The target was a bacterial DUF1905 domain-containing protein.

Target sequence: MNNKTYEFIAEIKKVPDIDGAYIEFPYDIKQEFGKGRVKVSATFNGESYNGSLVNMGLKNEDGSICYIIGIRKDIRQKINKQVGEKIKVTIKERE

Starting nanobody (VHH), numbered sequentially along the chain: EVQLVESGGGVVQPGGSLRLSCVASRITVSTRAMAWYRQTPGNQRDWLATIYVGDYTDYADSVKGRFTVSRDNAKNTVYLQMNSLRPEDTALYYCRDLPRGYWGQGTLVTVSS

In silico complex, binder last:
Amino acid sequence: MNNKTYEFIAEIKKVPDIDGAYIEFPYDIKQEFGKGRVKVSATFNGESYNGSLVNMGLKNEDGSICYIIGIRKDIRQKINKQVGEKIKVTIKERE
Amino acid sequence: EVQLVESGGGVVQPGGSLRLSCVASRITVSTRAMAWYRQTPGNQRDWLATIYVGDYTDYADSVKGRFTVSRDNAKNTVYLQMNSLRPEDTALYYCRDLPRGYWGQGTLVTVSS
């Protein structure tokens, strides 16, 4: 279990053609957690959200895996942020 | 061009089972998250299930325990096994490539006595 808390600024990205959005996780979760999927407790501009870091099939510019976490519409509404805007993200592994 | 072709729909009695297939071309299903949606007339498409890279799966509460998403990488095909079907499962079912947003044409499932 990794007890480290990750804090970073990220842009809200859109899933094409549906009302879905995600945040890119800027670290390698296999290196950080030893897993290919990680359950996490996140905050988005201070608003709490339980989700997972997953591989959707995106790549970073250097060819490495770009891991993501979804950000639901109700959370985006609560923090008054939309696709294209930047938010403060914290992430910690959960059970 | 990317194509997703759904098949396996049909008419089935309540409590029955169907297995839907989604054959992909010009993309490799094992390298991206793939999802199933369904749509009834006059409504938005409802998310049902996703299979992520590494074969992790997630399901909508309405189908959890009854539907199973899987894939066969050798056939470049994604499946939706639907068990314990109910009349409210009647819909047009779509396969989707999540990162790029490609959709198939859909396959119709009708659950009626």

All structures and outcomes here were computed rather than measured, with the effect of each mutation judged from how a structure predictor scored the interface.

The first trial, Y52D in CDR2 of the binder, was predicted to be strongly deleterious. In the parent, which at this point was the starting design, Y52 lay against V54 on a strand of the target. With aspartate there, the nanobody could no longer be placed on the target with confidence. A valine side chain offers only a nonpolar surface, so a short, charged residue would probably lose the packing of the aromatic ring and find nothing to compensate for its loss of water.

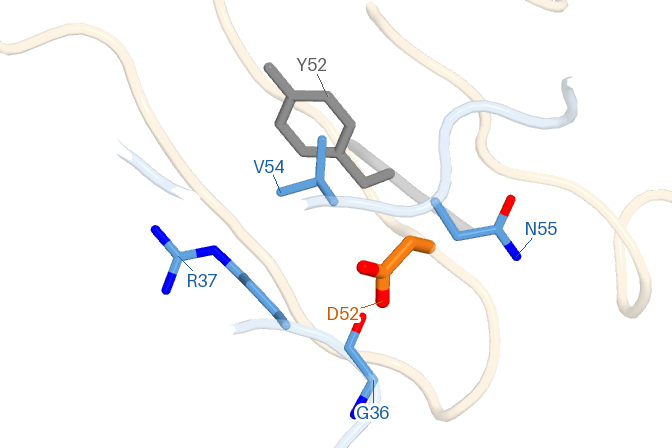
Y52D near target G36, R37, V54 and N55, with the old side chain in gray, the new one in orange and the target's residues in blue. Throughout, dashed lines are the polar contacts of just the one model drawn; the text goes by what most predictions agree on, which may be fewer bonds.

With Y52S, predicted affinity was far lower than the parent's. Serine kept a hydroxyl group but dropped the ring that had covered target V54, and no reliable binding pose emerged. Because serine is uncharged, the aspartate's charge was unlikely to be the whole explanation for the previous result. The loss of a broad packing surface was common to both.

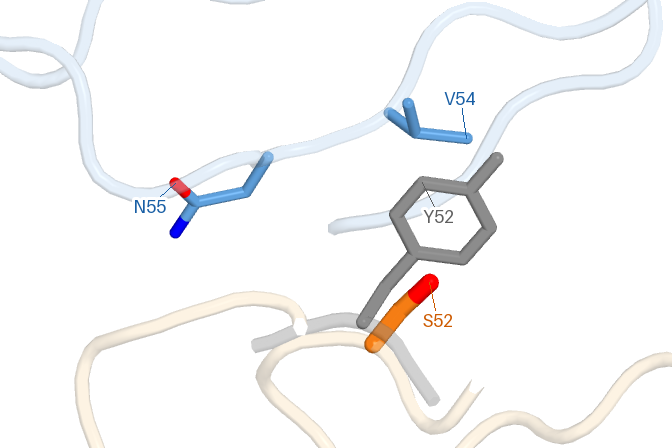
Y52S shown with target V54 and N55.

Y52R was also much inferior by the score. The tyrosine's contact with target V54 gave way to a complex whose arrangement was uncertain. Arginine has ample length, but it is flexible and ends in a charge, which makes it a poor copy of a rigid ring. Together, the three substitutions suggested that this position needed a large, mostly nonpolar face to set against the valine. The parent kept Y52.

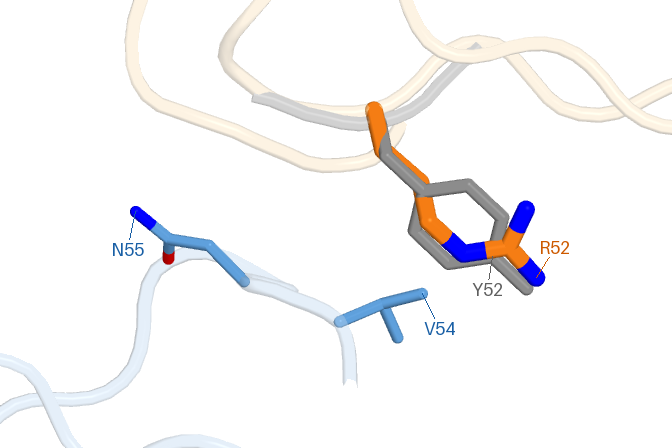
Y52R, laid onto the earlier design's pose, beside target V54 and N55.

Next door in CDR2, V53T was expected to reduce affinity sharply. Binder V53 had formed a backbone-to-backbone hydrogen bond with target N55 and also packed against that residue, whereas the threonine variant had no dependable pose. Threonine has nearly the shape of valine, with a hydroxyl in place of one methyl group, and its backbone could in principle make the same bond. The size of the loss therefore hinted that the nonpolar character of the side chain mattered, perhaps by sheltering the hydrogen bond or holding the loop in shape.

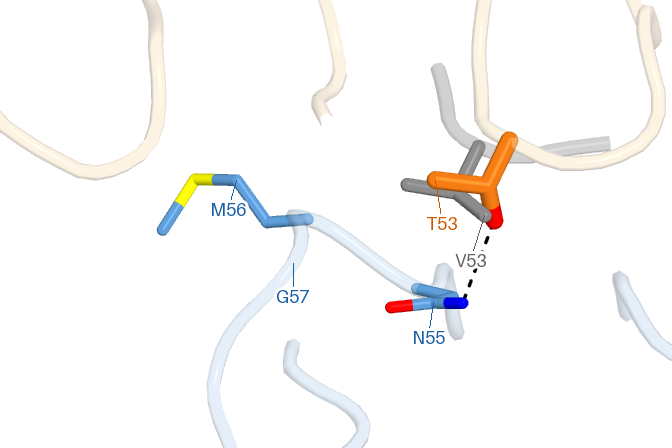
V53T with target N55, M56 and G57.

In CDR3, L98R caused a large decrease in predicted affinity. The parent's leucine rested on target M56, a loop residue that was also contacted by binder A33 and P99 and so formed a hub of the interface. The arginine variant could not be docked convincingly. Bringing a charged group into this hydrophobic cluster was a likely cause, and the longer side chain may also have fitted badly.

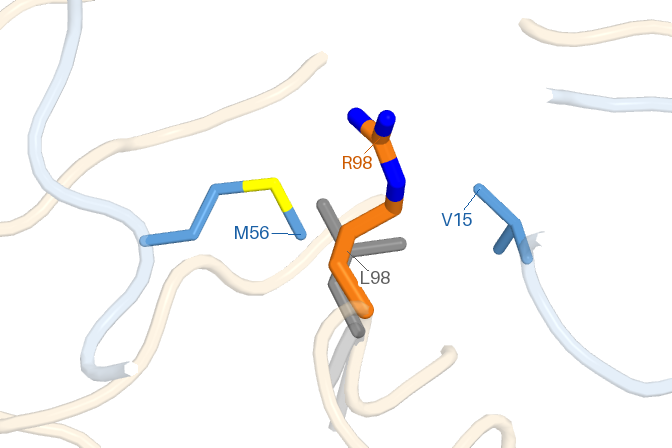
L98R alongside target V15 and M56.

The CDR1 double mutation S30R/T31S was predicted to be deleterious. Position 30 made no consistent contact with the target as either serine or arginine, and position 31 only grazed target G57 as either threonine or serine. The contacts thus did not explain the decrease. An effect on the conformation of CDR1 was possible, but it could not be assigned to either mutation, and neither was retained.

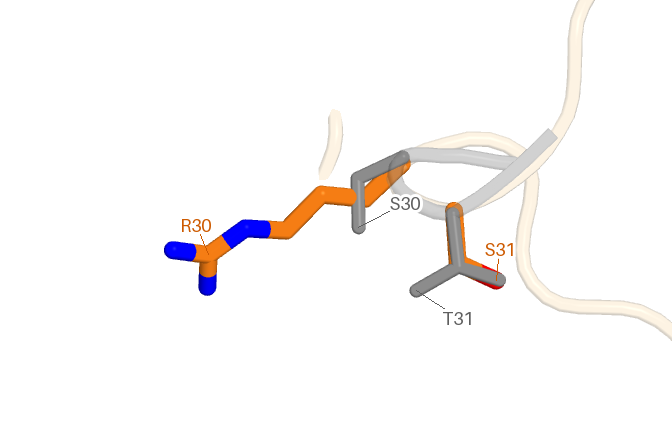
T31S and S30R, with no target residue near enough to be drawn.

P99V, in CDR3, was predicted to be neutral. Proline had packed against target M56, and valine sat against the neighboring G57 instead. Elsewhere, binder R96 gained a salt bridge to target D17, while binder L98 lost its contact with M56. The gains and losses may have roughly cancelled, which would mean that a new salt bridge was no sure improvement when hydrophobic packing was given up alongside it. The parent stayed as it was, with P99.

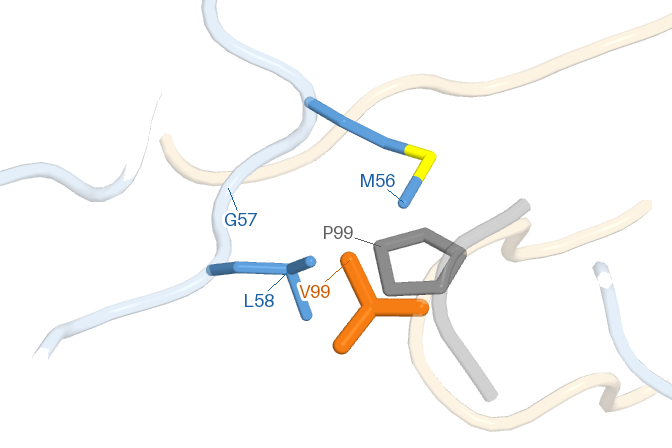
P99V next to target M56, G57 and L58.

Predicted affinity decreased with T31I in CDR1. The original threonine had only brushed target G57, yet the isoleucine variant lacked a trustworthy pose. So slight a contact did not account for the result. Isoleucine is larger and has no hydroxyl, and it may have disturbed the loop leading to binder A33, whose backbone was hydrogen-bonded to that of target M56.

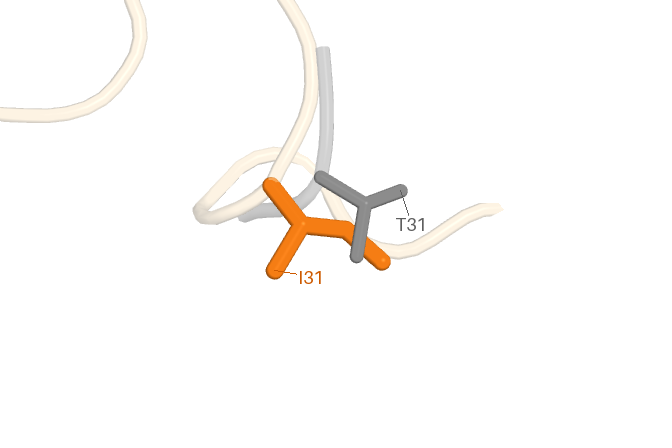
T31I, with no target residue within drawing range.

G101A in CDR3 was predicted to be beneficial. Glycine, having no side chain, had made only marginal contact with target P16 and D17, whereas the methyl group of alanine packed against D17. The mutation plausibly filled a small gap beside this target loop. Alanine also restricts the backbone more than glycine does, which may have steadied CDR3. The G101A design became the parent.

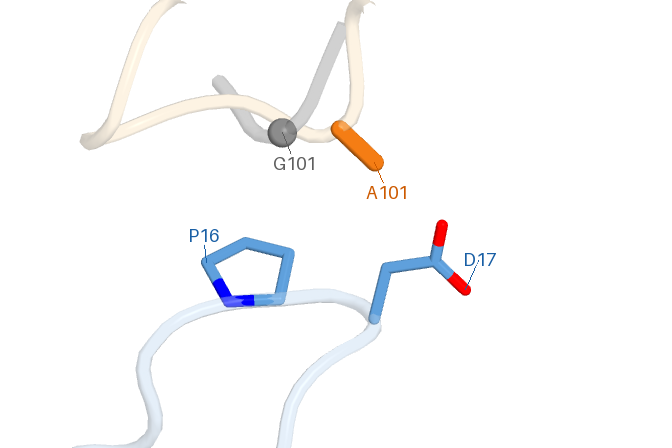
G101A facing target P16 and D17.

Y56M, in CDR2, was inferior to the new parent by the score. Binder Y56 had lain against G36 and R37 in a loop of the target. Methionine kept the contact with R37 and reached target S52 and V54, but it left G36. A flat aromatic ring is well suited to lying over the exposed backbone of a glycine and along an arginine side chain. The flexible methionine apparently could not replace that fit, even with new neighbors to touch.

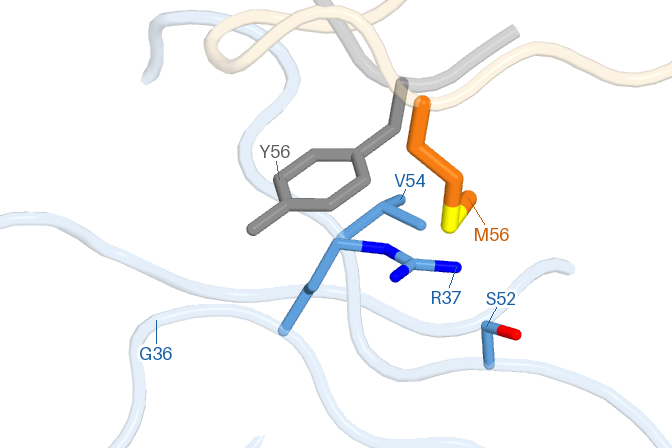
Y56M among target G36, R37, S52 and V54.

The CDR3 mutation R100K left predicted affinity essentially unchanged. Arginine had only skimmed target P16, and lysine had no persistent contact with the target. Binder R96 also stopped packing against target I18, with no evident cost. A swap that preserved the positive charge at the margin of the interface could reasonably be expected to matter little, and it was not adopted from this trial.

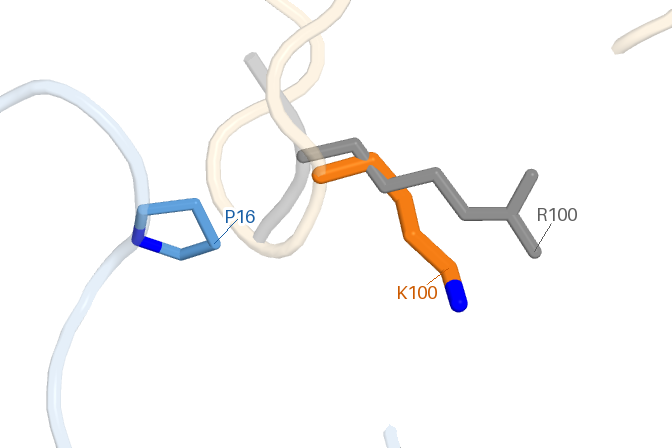
R100K near target P16.

R96Y, also in CDR3, was expected to reduce affinity. Arginine had hydrogen-bonded to the backbone of target P16 and packed against target I18, and tyrosine did both as well, so the contacts gave no direct reason for the decrease. One possibility was electrostatic, since the mutation removed a positive charge near target D17, the residue with which R96 had paired in the P99V variant. The parent retained arginine.

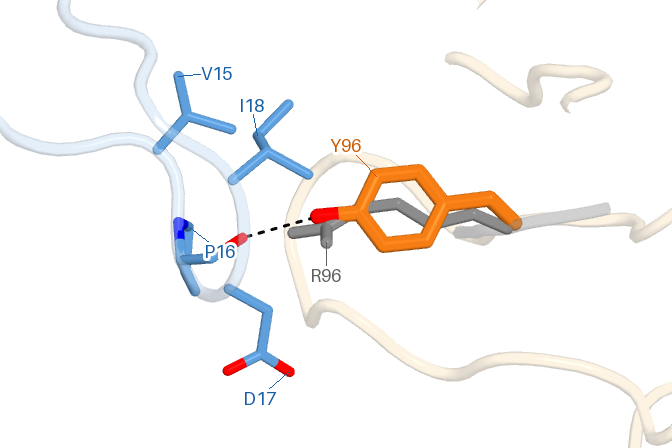
R96Y with target V15, P16, D17 and I18.

Predicted affinity increased with D58Y/R100K, which paired a CDR2 mutation with the CDR3 swap tried earlier. Binder D58 had made no lasting contact with the target, but tyrosine reached far enough to hydrogen-bond with target R37 and S52. Binder Y52 additionally began to pack against target M56, while K100 again stayed clear of the target. Since R100K alone had been neutral on the same parent, D58Y was the likely source of the gain, extending the CDR2 interface with a side chain that was both long and able to hydrogen-bond. Both mutations were carried forward, giving the parent G101A/D58Y/R100K.

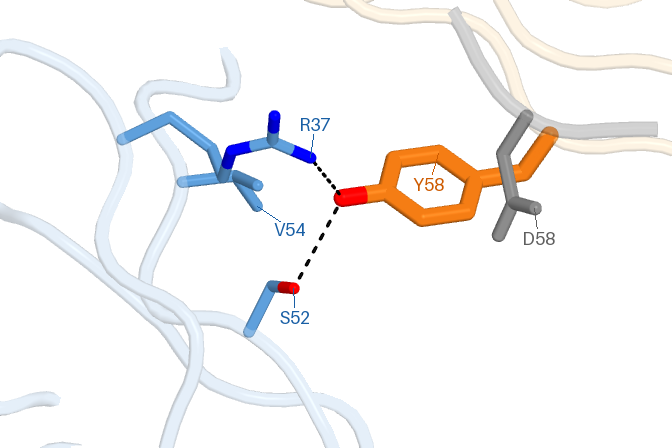
D58Y with target R37, S52 and V54.

Against this parent, Y56T lowered predicted affinity greatly. The tyrosine had covered target G36 and R37, and with threonine the position of the nanobody became uncertain. A short, branched side chain was probably unable to span the distance to that loop, and keeping a hydroxyl was not enough. The new tyrosine at binder position 58 evidently did not make Y56 dispensable, although both contacted target R37.

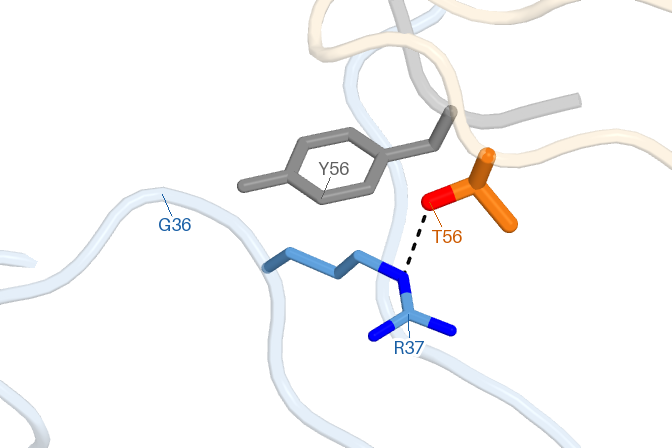
Y56T beside target G36 and R37.

Y56R was predicted to be strongly deleterious too. The packing on target G36 and R37 was replaced by a model with no well-defined pose. Arginine would have brought a positive charge close to target R37, which may have added repulsion. Yet the uncharged methionine and threonine had also been inferior here, so the explanation that best covered all three was the loss of the aromatic ring. Y56 remained in the parent.

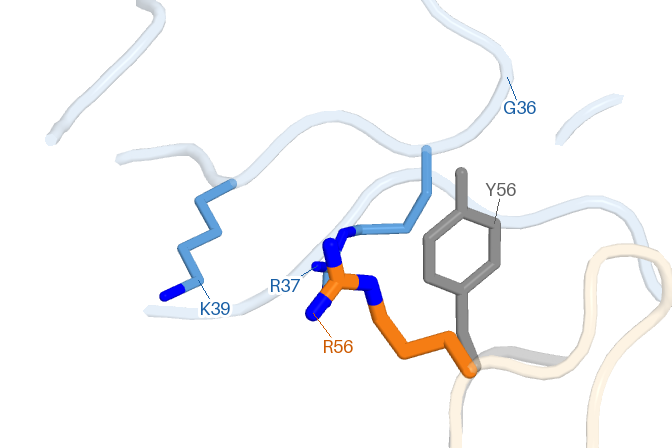
Y56R, superimposed on the earlier design's pose, with target G36, R37 and K39.

For L98F in CDR3, predicted affinity was much lower. Leucine had packed against target M56, and phenylalanine touched V15 and I18 of the target as well as M56. The wider set of contacts did not itself explain such a large loss. The rigid, bulkier ring may have been crowded between the two target loops. With arginine also disfavored at this position, the site appeared to select for leucine's size and shape, and hydrophobicity alone was insufficient.

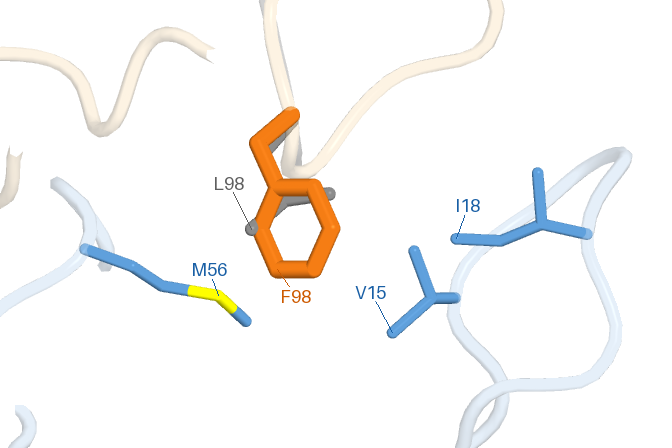
L98F among target V15, I18 and M56.

R32T, in CDR1, was expected to enhance affinity. Both arginine and threonine made only glancing contact with target M56 and G57, and the one change elsewhere was that binder R96 ceased to pack against target I18. No new contact accounted for the improvement. A compact, uncharged residue may have better supported the adjacent binder A33 in its backbone pairing with M56, but that remained a conjecture. The mutation was kept, making the parent G101A/D58Y/R100K/R32T.

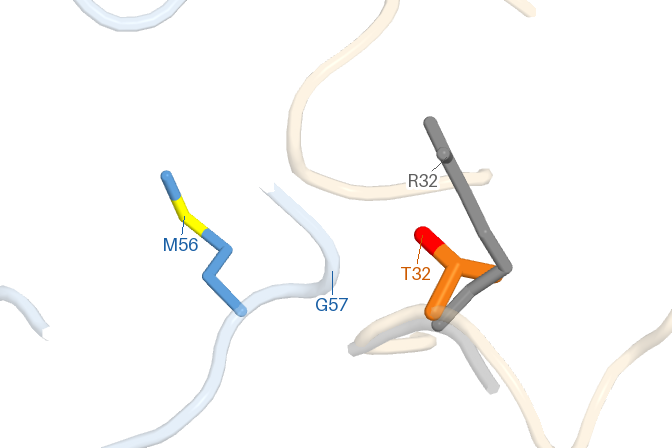
R32T close to target M56 and G57.

The reversion Y58D in CDR2 was inferior by the score. In the parent, Y58 hydrogen-bonded to target R37 and S52 and by now also packed against target V54. Aspartate held none of these contacts. Although its charge was complementary to R37, it seemed too short to engage that residue. Because K100 was present in both designs, this trial isolated the contribution of the tyrosine and supported crediting it with the earlier gain. Y58 stayed.

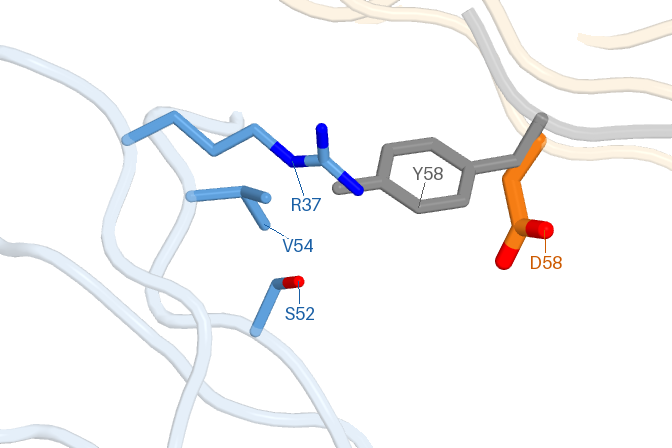
Y58D with target R37, S52 and V54.

Y52F/P99L, combining mutations in CDR2 and CDR3, decreased predicted affinity. Phenylalanine packed against target V54 and M56 just as tyrosine had. Leucine kept the proline's contact with M56 and extended to target G57 and L58, and binder W103 gained a hydrogen bond to target D17. These added contacts offered no explanation for the decrease. The missing tyrosine hydroxyl or the loss of proline's constraint on the CDR3 backbone could have been responsible, but the two mutations were not tested separately. Neither was carried forward.

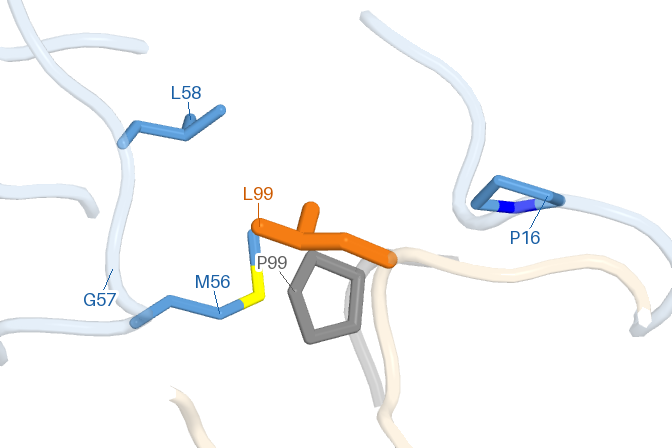
P99L with target P16, M56, G57 and L58.

The best design overall was R32T/D58Y/R100K/G101A. Its predicted affinity was far higher than that of the starting nanobody, and its interface was modelled with confidence.

Final sequence: EVQLVESGGGVVQPGGSLRLSCVASRITVSTTAMAWYRQTPGNQRDWLATIYVGDYTYYADSVKGRFTVSRDNAKNTVYLQMNSLRPEDTALYYCRDLPKAYWGQGTLVTVSS

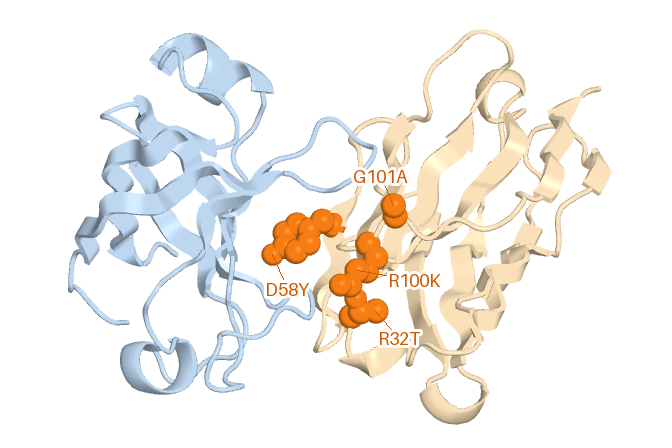
The final complex, with the target in pale blue, the binder in pale orange and the side chains that differ from the start as orange spheres.

The predictions favored a binder that paired its backbone with the target's N55–M56 segment and surrounded M56 with nonpolar groups. Binder A33 and V53 supplied the backbone hydrogen bonds, while A33, Y52, L98 and P99 enclosed the methionine. Position 53 preferred valine to its polar look-alike, and position 98 preferred leucine, which also reached target V15 in the final design. Position 99 tolerated valine without a gain. In CDR2, tyrosines were favored throughout: Y52 over target V54 and M56, Y56 over G36 and R37, and Y58 hydrogen-bonding to R37 and S52 while touching V54.

At the target's P16–I18 loop, the favored arrangement had binder R96 bonded to the P16 backbone and the small A101 against D17. The framework residues Y37 and W103 packed on I18, though neither was varied. At the edge of the interface, threonine was preferred at binder positions 31 and 32, and either arginine or lysine served at 100. The predictions argued against small or charged residues at 52, nonaromatic residues at 56, aspartate at 58, tyrosine at 96, and extra bulk or charge at 98. They also gave no reason to pursue contacts for their own sake, since several variants touched more of the target and still had lower predicted affinity.